A nanobody against a lasso peptide biosynthesis chaperone

The target is a PqqD family chaperone from lasso peptide biosynthesis, or possibly one domain of it. Its binding site combines strands that offer backbone hydrogen bonds, a largely hydrophobic patch between helices, and several acidic side chains.

Target sequence: MIRKQNISLHHTIVQGKGNIVSNMDGEKVMLSIQNGKYYNLGEMGGTIWDFIENPTSVTQLVAALISEYEVEQSTCEEQVISFLELLLEENLVEIVEGRNK

Starting nanobody (VHH): QVQLQESGGGLVQPGGSLRLSCAASGFTISGAAMYWVRQAPEKGLEWVSTIRAKGGTTYYKDSVKGRFTVSRDNAKNTLYLQMNSLKPEDAAQYYCAKRDLFSIIWTWDDLSRGQGTQVTVSS

Predicted structure:
């Protein structure tokens, strides 16, 4: 198990490989073959997922979400980081700016 | 603390109407995605409708589209489900439910929901 890592505003995040994704009734649903699990990311979690199709900094992601939704800056930062940390713990995303790959 | 209390269920004939209410406390309903889900006897929870936190965009299960309308009254912090042209297959315990803005769920049981209100459709 990779040790849990805290995500910060400076990190760059990208989608992990090998997941099957679809939209169901306005919500993003994902199957991780590696984990053998389904995940319902919801509408706003699905928006985050789409933004990180290409490597995206947390700062850029928060800016994009605030421009699309009426959320307060610090609340958005906190909740986005928490969400990304959950995805990282499930091995669904990667931190690109890590040293050893 | 987050609390949700559903009301307005009852017995109606096929083709009848009911309006369900969900009183929310501990959070502002305009700041959260809100859902109606239902459970018929011996079945799992089934998604019925969603209203977005921003903009109030609504989504419906295909079988209720055109018959059900989800809405909210921000001044009363209350979510509503107007159900028209009710059918026997709509009979269920109805729950309103809340999702955190950026959350993962695995089943509809993962959402915070109230005690529910019973809708019965019979002739």
């Amino acid at each position: 198990m990779i040790r849990k890592q805290n995500i910060s505003l400076h990190h760059t995040i990208v989608q992990g490989k090998g997941n099957i994704v679809s939209n169901m009734d306005g919500e993003k649903v994902m199957l991780s073959i590696q984990n053998g699990k389904y995940y319902n990311l919801g509408e706003m979690g699905g928006t985050i997922w789409d933004f990180i199709e290409n490597p995206t900094s947390v700062t850029q992601l928060v800016a994009a979400l605030i421009s699309e939704y009426e959320v307060e800056q610090s609340t958005c930062e906190e909740q986005v980081i928490s969400f990304l940390e959950l995805l990282l713990e499930e091995n669904l995303v990667e931190i690109v700016e890590g040293r050893n790959k | 603390q987050v609390q949700l209390q559903e009301s307005g269920g009852g017995l109606v004939q096929p083709g009848g109407s009911l309006r369900l209410s969900c009183a929310a406390s501990g959070f502002t309903i305009s700041g959260a995605a809100m859902y109606w889900v239902r459970q018929a006897p011996e079945k799992g929870l089934e998604w019925v409708s969603t209203i977005r936190a921003k903009g109030g965009t609504t989504y419906y299960k295909d079988s209720v589209k055109g018959r059900f309308t989800v809405s909210r009254d921000n001044a009363k912090n209350t979510l509503y489900l107007q159900m028209n042209s009710l059918k026997p297959e709509d009979a269920a315990q109805y729950y309103c439910a809340k999702r955190d803005l950026f959350s993962i769920i695995w089943t509809w049981d993962d959402l915070s929901r109230g005690q529910g209100t019973q809708v019965t459709v019979s002739s």

Residues are numbered sequentially along each chain, not by an antibody scheme. Every structure and outcome here is a computed view of the interface, and none is a laboratory measurement. Each round alters the baseline, the best binder found so far.

Round 1 makes the substitution F102Q in CDR3, where Phe102 nestles among the target's Met44, Ile48, Leu65, Cys76, Gln79, Val80 and Phe83. If tested, F102Q is expected to come out behind the baseline. The variant cannot be placed reliably on the target, probably because a polar amide is a poor partner for this oily pocket.

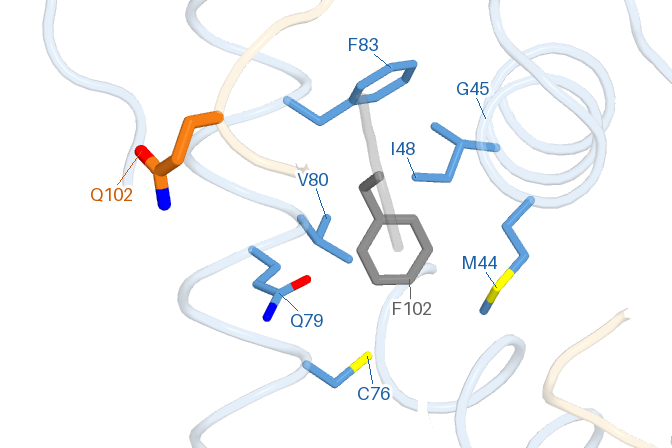
F102Q laid onto the earlier pose, with the old side chain gray, the new one orange, and target residues including Met44, Ile48 and Phe83 blue. These views use one predicted model apiece and draw its polar contacts as dashes; a bond that most other predictions lack is treated as absent in the text.

Round 2 tries R52M in CDR2, where Arg52 forms a salt bridge with the target's Glu43. This variant is predicted to engage the target less strongly than the baseline does. No dependable binding mode emerges. Methionine is long and flexible but neutral, so the lost charge pairing is the likely cost.

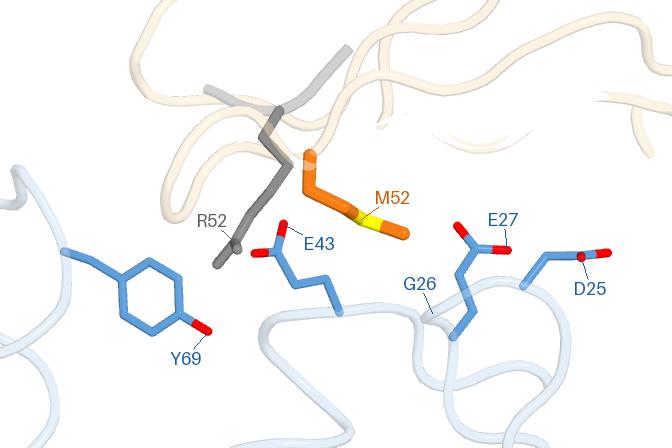
R52M with target residues Gly26, Glu27 and Glu43.

Round 3 introduces L101Y in CDR3, where Leu101 rests against the target's Met44 and Gln79. Adding L101Y should tighten predicted binding, and the variant becomes the baseline. Tyr101 keeps both contacts and also reaches the target's Val71 and Thr75, so the ring may help by covering more surface. Hydrogen bonds also appear from binder Arg52 to the backbone of target Gly26, and from the backbone of binder Phe102 to target Gln79.

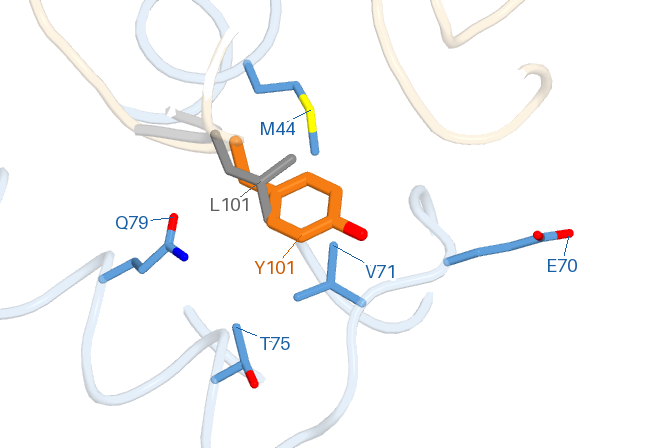
L101Y with target residues Met44, Val71, Thr75 and Gln79.

Round 4 makes A53I in CDR2. Ala53 touches the target's Tyr69 and hydrogen bonds through its backbone to Glu43. In a test, A53I is expected to trail the baseline. Isoleucine adds contact with the target's Glu43 and Met44, but both hydrogen bonds gained in round 3 disappear, and binder Tyr101 leaves target Thr75. The two bulky side chains may compete for room around Met44.

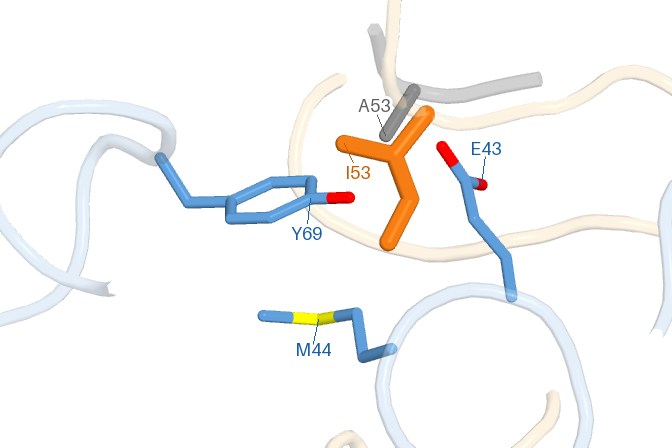
A53I with target residues Glu43, Met44 and Tyr69.

Round 5 pairs R99T with W106F in CDR3. Arg99 forms a salt bridge with the target's Glu27, hydrogen bonds to the side chain and backbone of Asn40, and lies against Gly42, while Trp106 only grazes the target's Tyr38. The variant is predicted to engage far less strongly than the baseline, and its placement is uncertain. Threonine seems too short to replace arginine's network, although this round cannot separate the two substitutions.

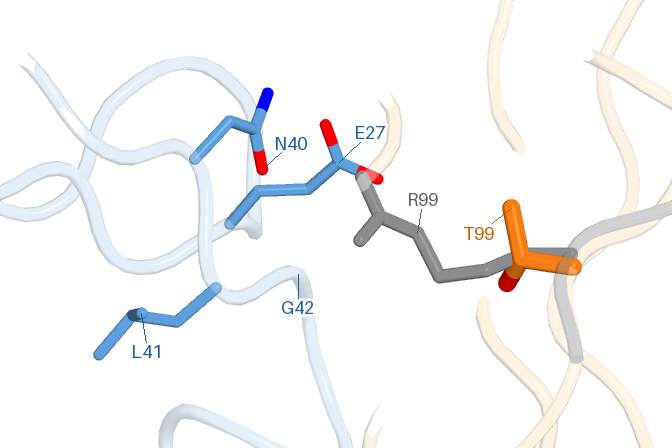
R99T laid onto the earlier pose, with target residues Glu27, Asn40 and Gly42.

Round 6 tries R99Y alone, replacing the same link to the target's Glu27 and Asn40. Adding R99Y is expected to make binding far weaker. No trustworthy complex results. Tyrosine offers size and a hydroxyl, but these apparently cannot stand in for a positive group with several hydrogen bond donors.

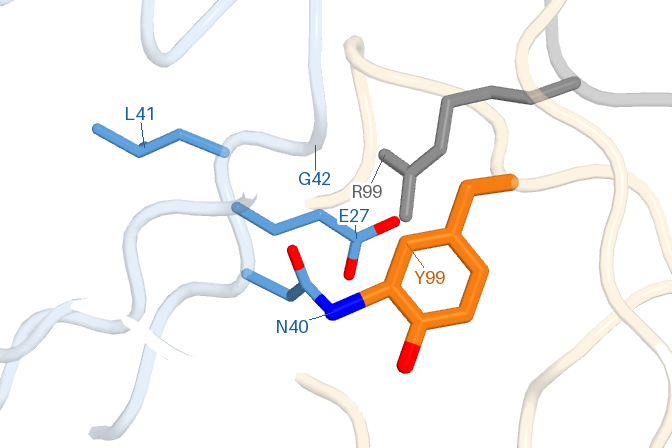
R99Y with target residues Glu27, Asn40 and Gly42.

Round 7 exchanges that arginine for a branched hydrocarbon with R99I. If tested, it is predicted to fall far behind the baseline. The binder again finds no clear position, plausibly because isoleucine leaves the target's Glu27 and Asn40 without a polar partner here.

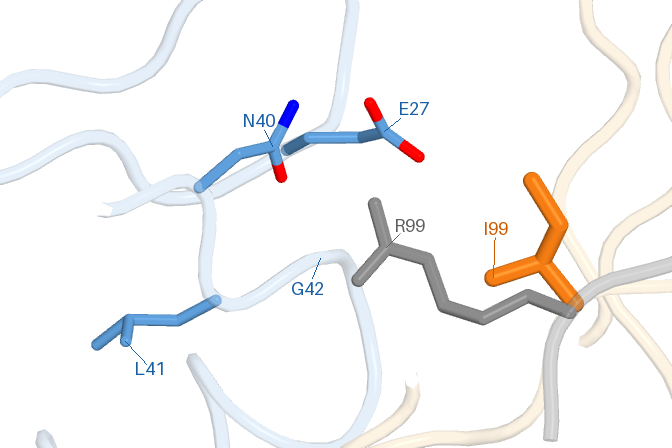
R99I laid onto the earlier pose, with target residues Glu27, Asn40 and Gly42.

Round 8 combines A53I with Y101P. Ala53 meets the target's Glu43 and Tyr69, and Tyr101 covers its Met44, Val71, Thr75 and Gln79. The variant is predicted to engage the target more strongly than the baseline, and both substitutions are carried forward. Ile53 keeps alanine's contacts and adds packing against Glu43, while Pro101 touches only Met44. The binder's Arg52 loses its bond to target Gly26, Lys54 its contact with target Glu68, and Phe102 its contact with target Leu65.

These contacts do not explain the gain. Comparison with round 4 does show that proline is favored over tyrosine when Ile53 is present, perhaps because it relieves crowding or stiffens CDR3. Whether Ile53 itself helps remains open.

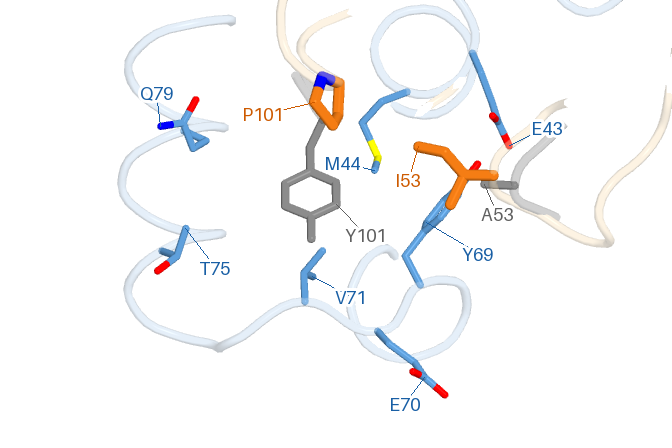
Y101P and A53I with target residues Glu43, Met44, Tyr69 and Gln79.

Round 9 makes I53K, where Ile53 leans on the target's Glu43 and Tyr69. Adding I53K should make predicted binding far weaker. The complex is too uncertain to yield contacts. Despite the acid nearby, this spot may need a compact nonpolar side chain, and a further positive charge between the binder's Arg52 and Lys54 may be unwelcome.

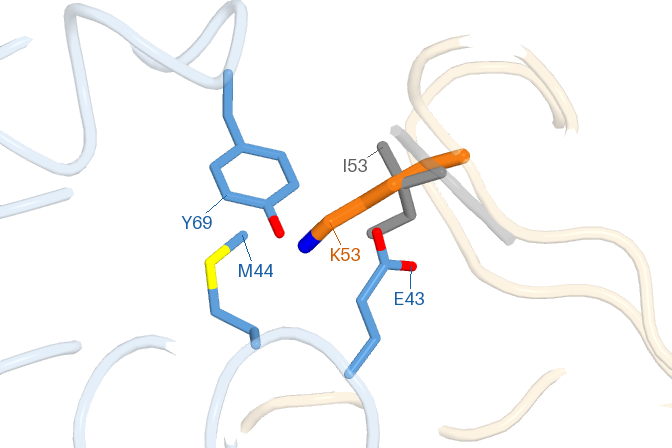
I53K laid onto the earlier pose, with target residues Glu43, Met44 and Tyr69.

Round 10 tries I104D in CDR3, where Ile104 sits against the target's Tyr39, Leu41 and Phe83. If tested, I104D is expected to finish far behind the baseline. No reliable placement is found, which fits the high cost of stripping water from a carboxylate to bury it among hydrophobic groups.

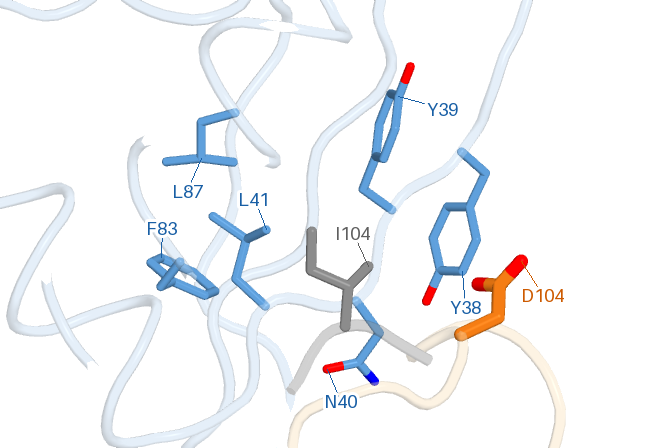
I104D laid onto the earlier pose, with target residues Tyr39, Leu41 and Phe83.

Round 11 joins I105A and W106V in CDR3. Ile105 touches the target's Asn40 and pairs with it backbone to backbone, and Trp106 here hydrogen bonds to the backbone of target Tyr38. As modelled, the variant engages far less strongly than the baseline. Ala105 keeps only the backbone bond, and Val106 makes no lasting contact. Binder Arg99 also loses its salt bridge to target Glu27, and Ile104 its contact with target Phe83. The smaller side chains may loosen the whole loop, though neither can be blamed alone.

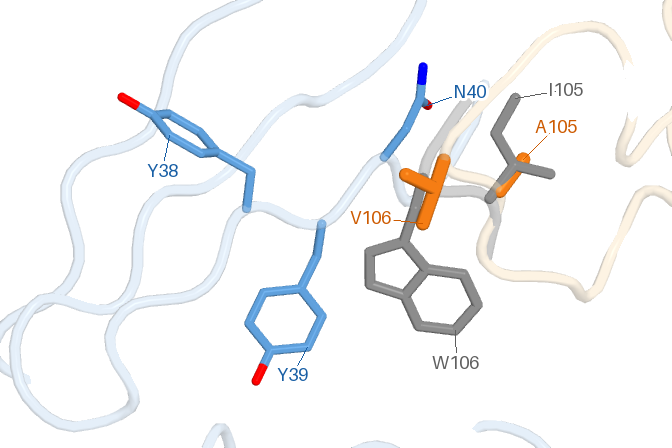
I105A and W106V with target residues Tyr38, Tyr39 and Asn40.

Round 12 makes S103R in CDR3, where Ser103 just brushes the target's Asn40, Leu41 and Phe83. Adding S103R is predicted to weaken binding greatly. Arginine only skims Asn40 and Leu41, while the binder's Phe102 and Ile104 gain contact with the target's Leu65 and Leu86, respectively. The contacts do not account for the loss, though the loop may need a small residue here to hold its shape.

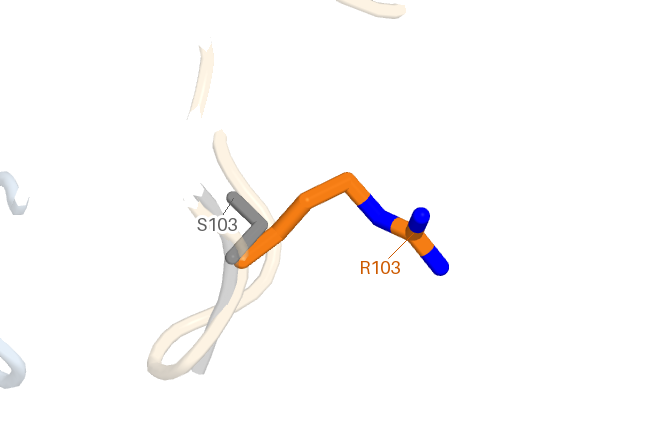
S103R, with no target residue near enough to be drawn.

Round 13 tries R99Q, with Arg99 still tied to the target's Glu27, Asn40 and Gly42. In a test, R99Q is expected to come out behind the baseline. Gln99 makes only glancing contact with the target's Leu41, Gly42 and Glu43, and binder Ile104 trades target Leu41 for Leu86. Glutamine can donate hydrogen bonds, but it seems to lack the reach and charge this position needs.

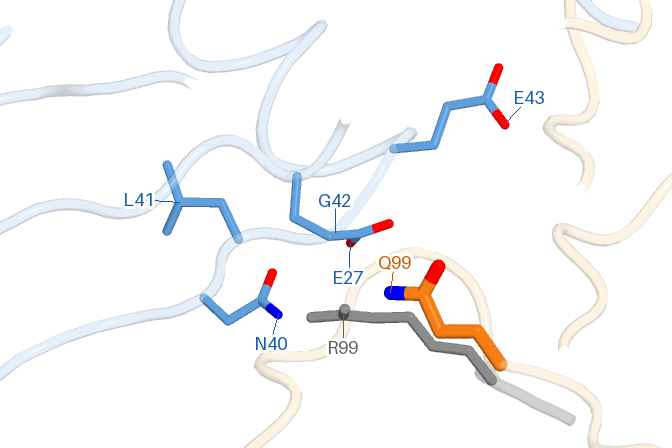
R99Q with target residues Glu27, Asn40, Leu41, Gly42 and Glu43.

Round 14 combines Y59F in CDR2 with F102L. Tyr59 lies over the target's Asp25 and Gly26, and Phe102 now meets its Met44, Ile48, Gln79 and Val80. The variant is predicted to engage more strongly than the baseline and replaces it. Phe59 keeps tyrosine's contacts, while Leu102 keeps phenylalanine's and adds target Phe83. Target Met44 shifts its contact from binder Pro101 to Ile53, and binder Lys54 leaves target Tyr69. Leucine may fit the pocket more comfortably while staying hydrophobic, but either substitution could be responsible.

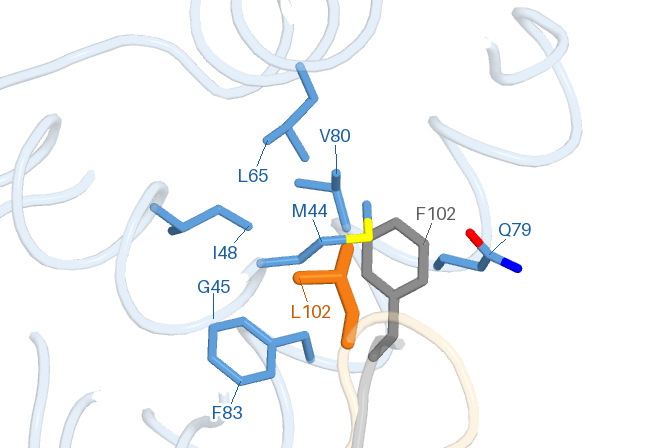
F102L with target residues Met44, Ile48, Val80 and Phe83.

Round 15 introduces W106R, with Trp106 now resting on the target's Tyr39. Adding W106R is expected to make binding tighter, and it joins the baseline. Arg106 hydrogen bonds to the backbone of target Tyr38 and lies along target Lys37. This brings two positive charges close together, so the bond and the packing presumably outweigh a repulsion that water may soften.

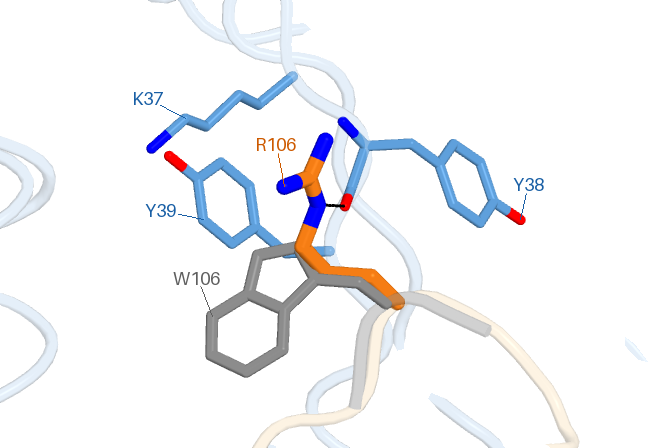
W106R with target residues Lys37, Tyr38 and Tyr39.

Round 16 pairs R99Q with I104H. Arg99 holds the target's Glu27, Asn40 and Gly42, and Ile104 contacts its Tyr39, Leu41, Phe83 and Leu87. If tested, the pair is predicted to land far behind the baseline. No convincing complex is obtained. R99Q alone costs less on an earlier baseline, which suggests, without proving, that polar histidine on the hydrophobic patch adds to the damage.

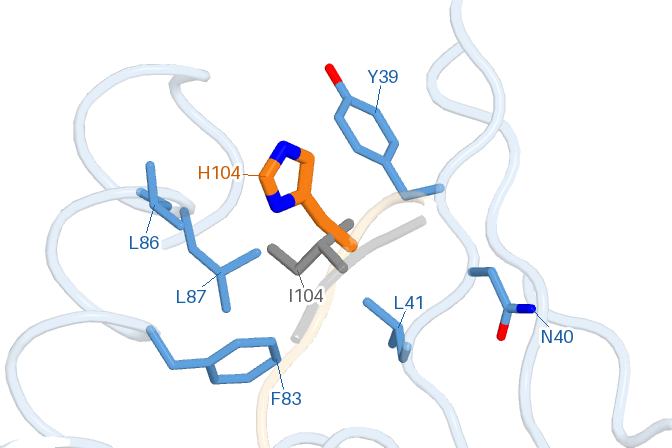
I104H with target residues Tyr39, Leu41, Phe83 and Leu87.

The best design is that of round 15, which differs from the start by A53I, Y59F, L101P, F102L and W106R. It is predicted to bind far better than the starting nanobody, and its interface is modelled with confidence.

Final nanobody: QVQLQESGGGLVQPGGSLRLSCAASGFTISGAAMYWVRQAPEKGLEWVSTIRIKGGTTFYKDSVKGRFTVSRDNAKNTLYLQMNSLKPEDAAQYYCAKRDPLSIIRTWDDLSRGQGTQVTVSS

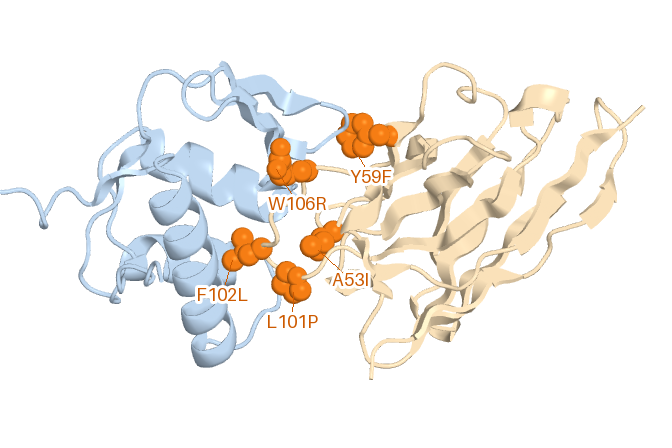
The whole final complex, with the target pale blue, the binder pale orange, and the side chains that differ from the start as orange spheres.

The predictions favor a binder that matches this target's acids with arginines and its hydrophobic patch with nonpolar side chains. Binder Arg99, facing target Glu27 and Asn40, is the clearest preference, since every replacement tried fares worse, and binder Arg52 supplies the charge for target Glu43. Leucine or phenylalanine at binder position 102 suits the pocket around target Met44, Ile48 and Val80, and isoleucine at 104 suits target Tyr39, Leu41 and Phe83.

Around these anchors, the favored binder has Ile53 together with Pro101, an aromatic ring at 59, a small serine at 103, and Ile105 and Arg106 bonded along the target's strand. The predictions argue against polar or charged side chains at 102 and 104, lysine at 53, arginine at 103, Ile53 combined with Tyr101, and shrinking positions 105 and 106 together.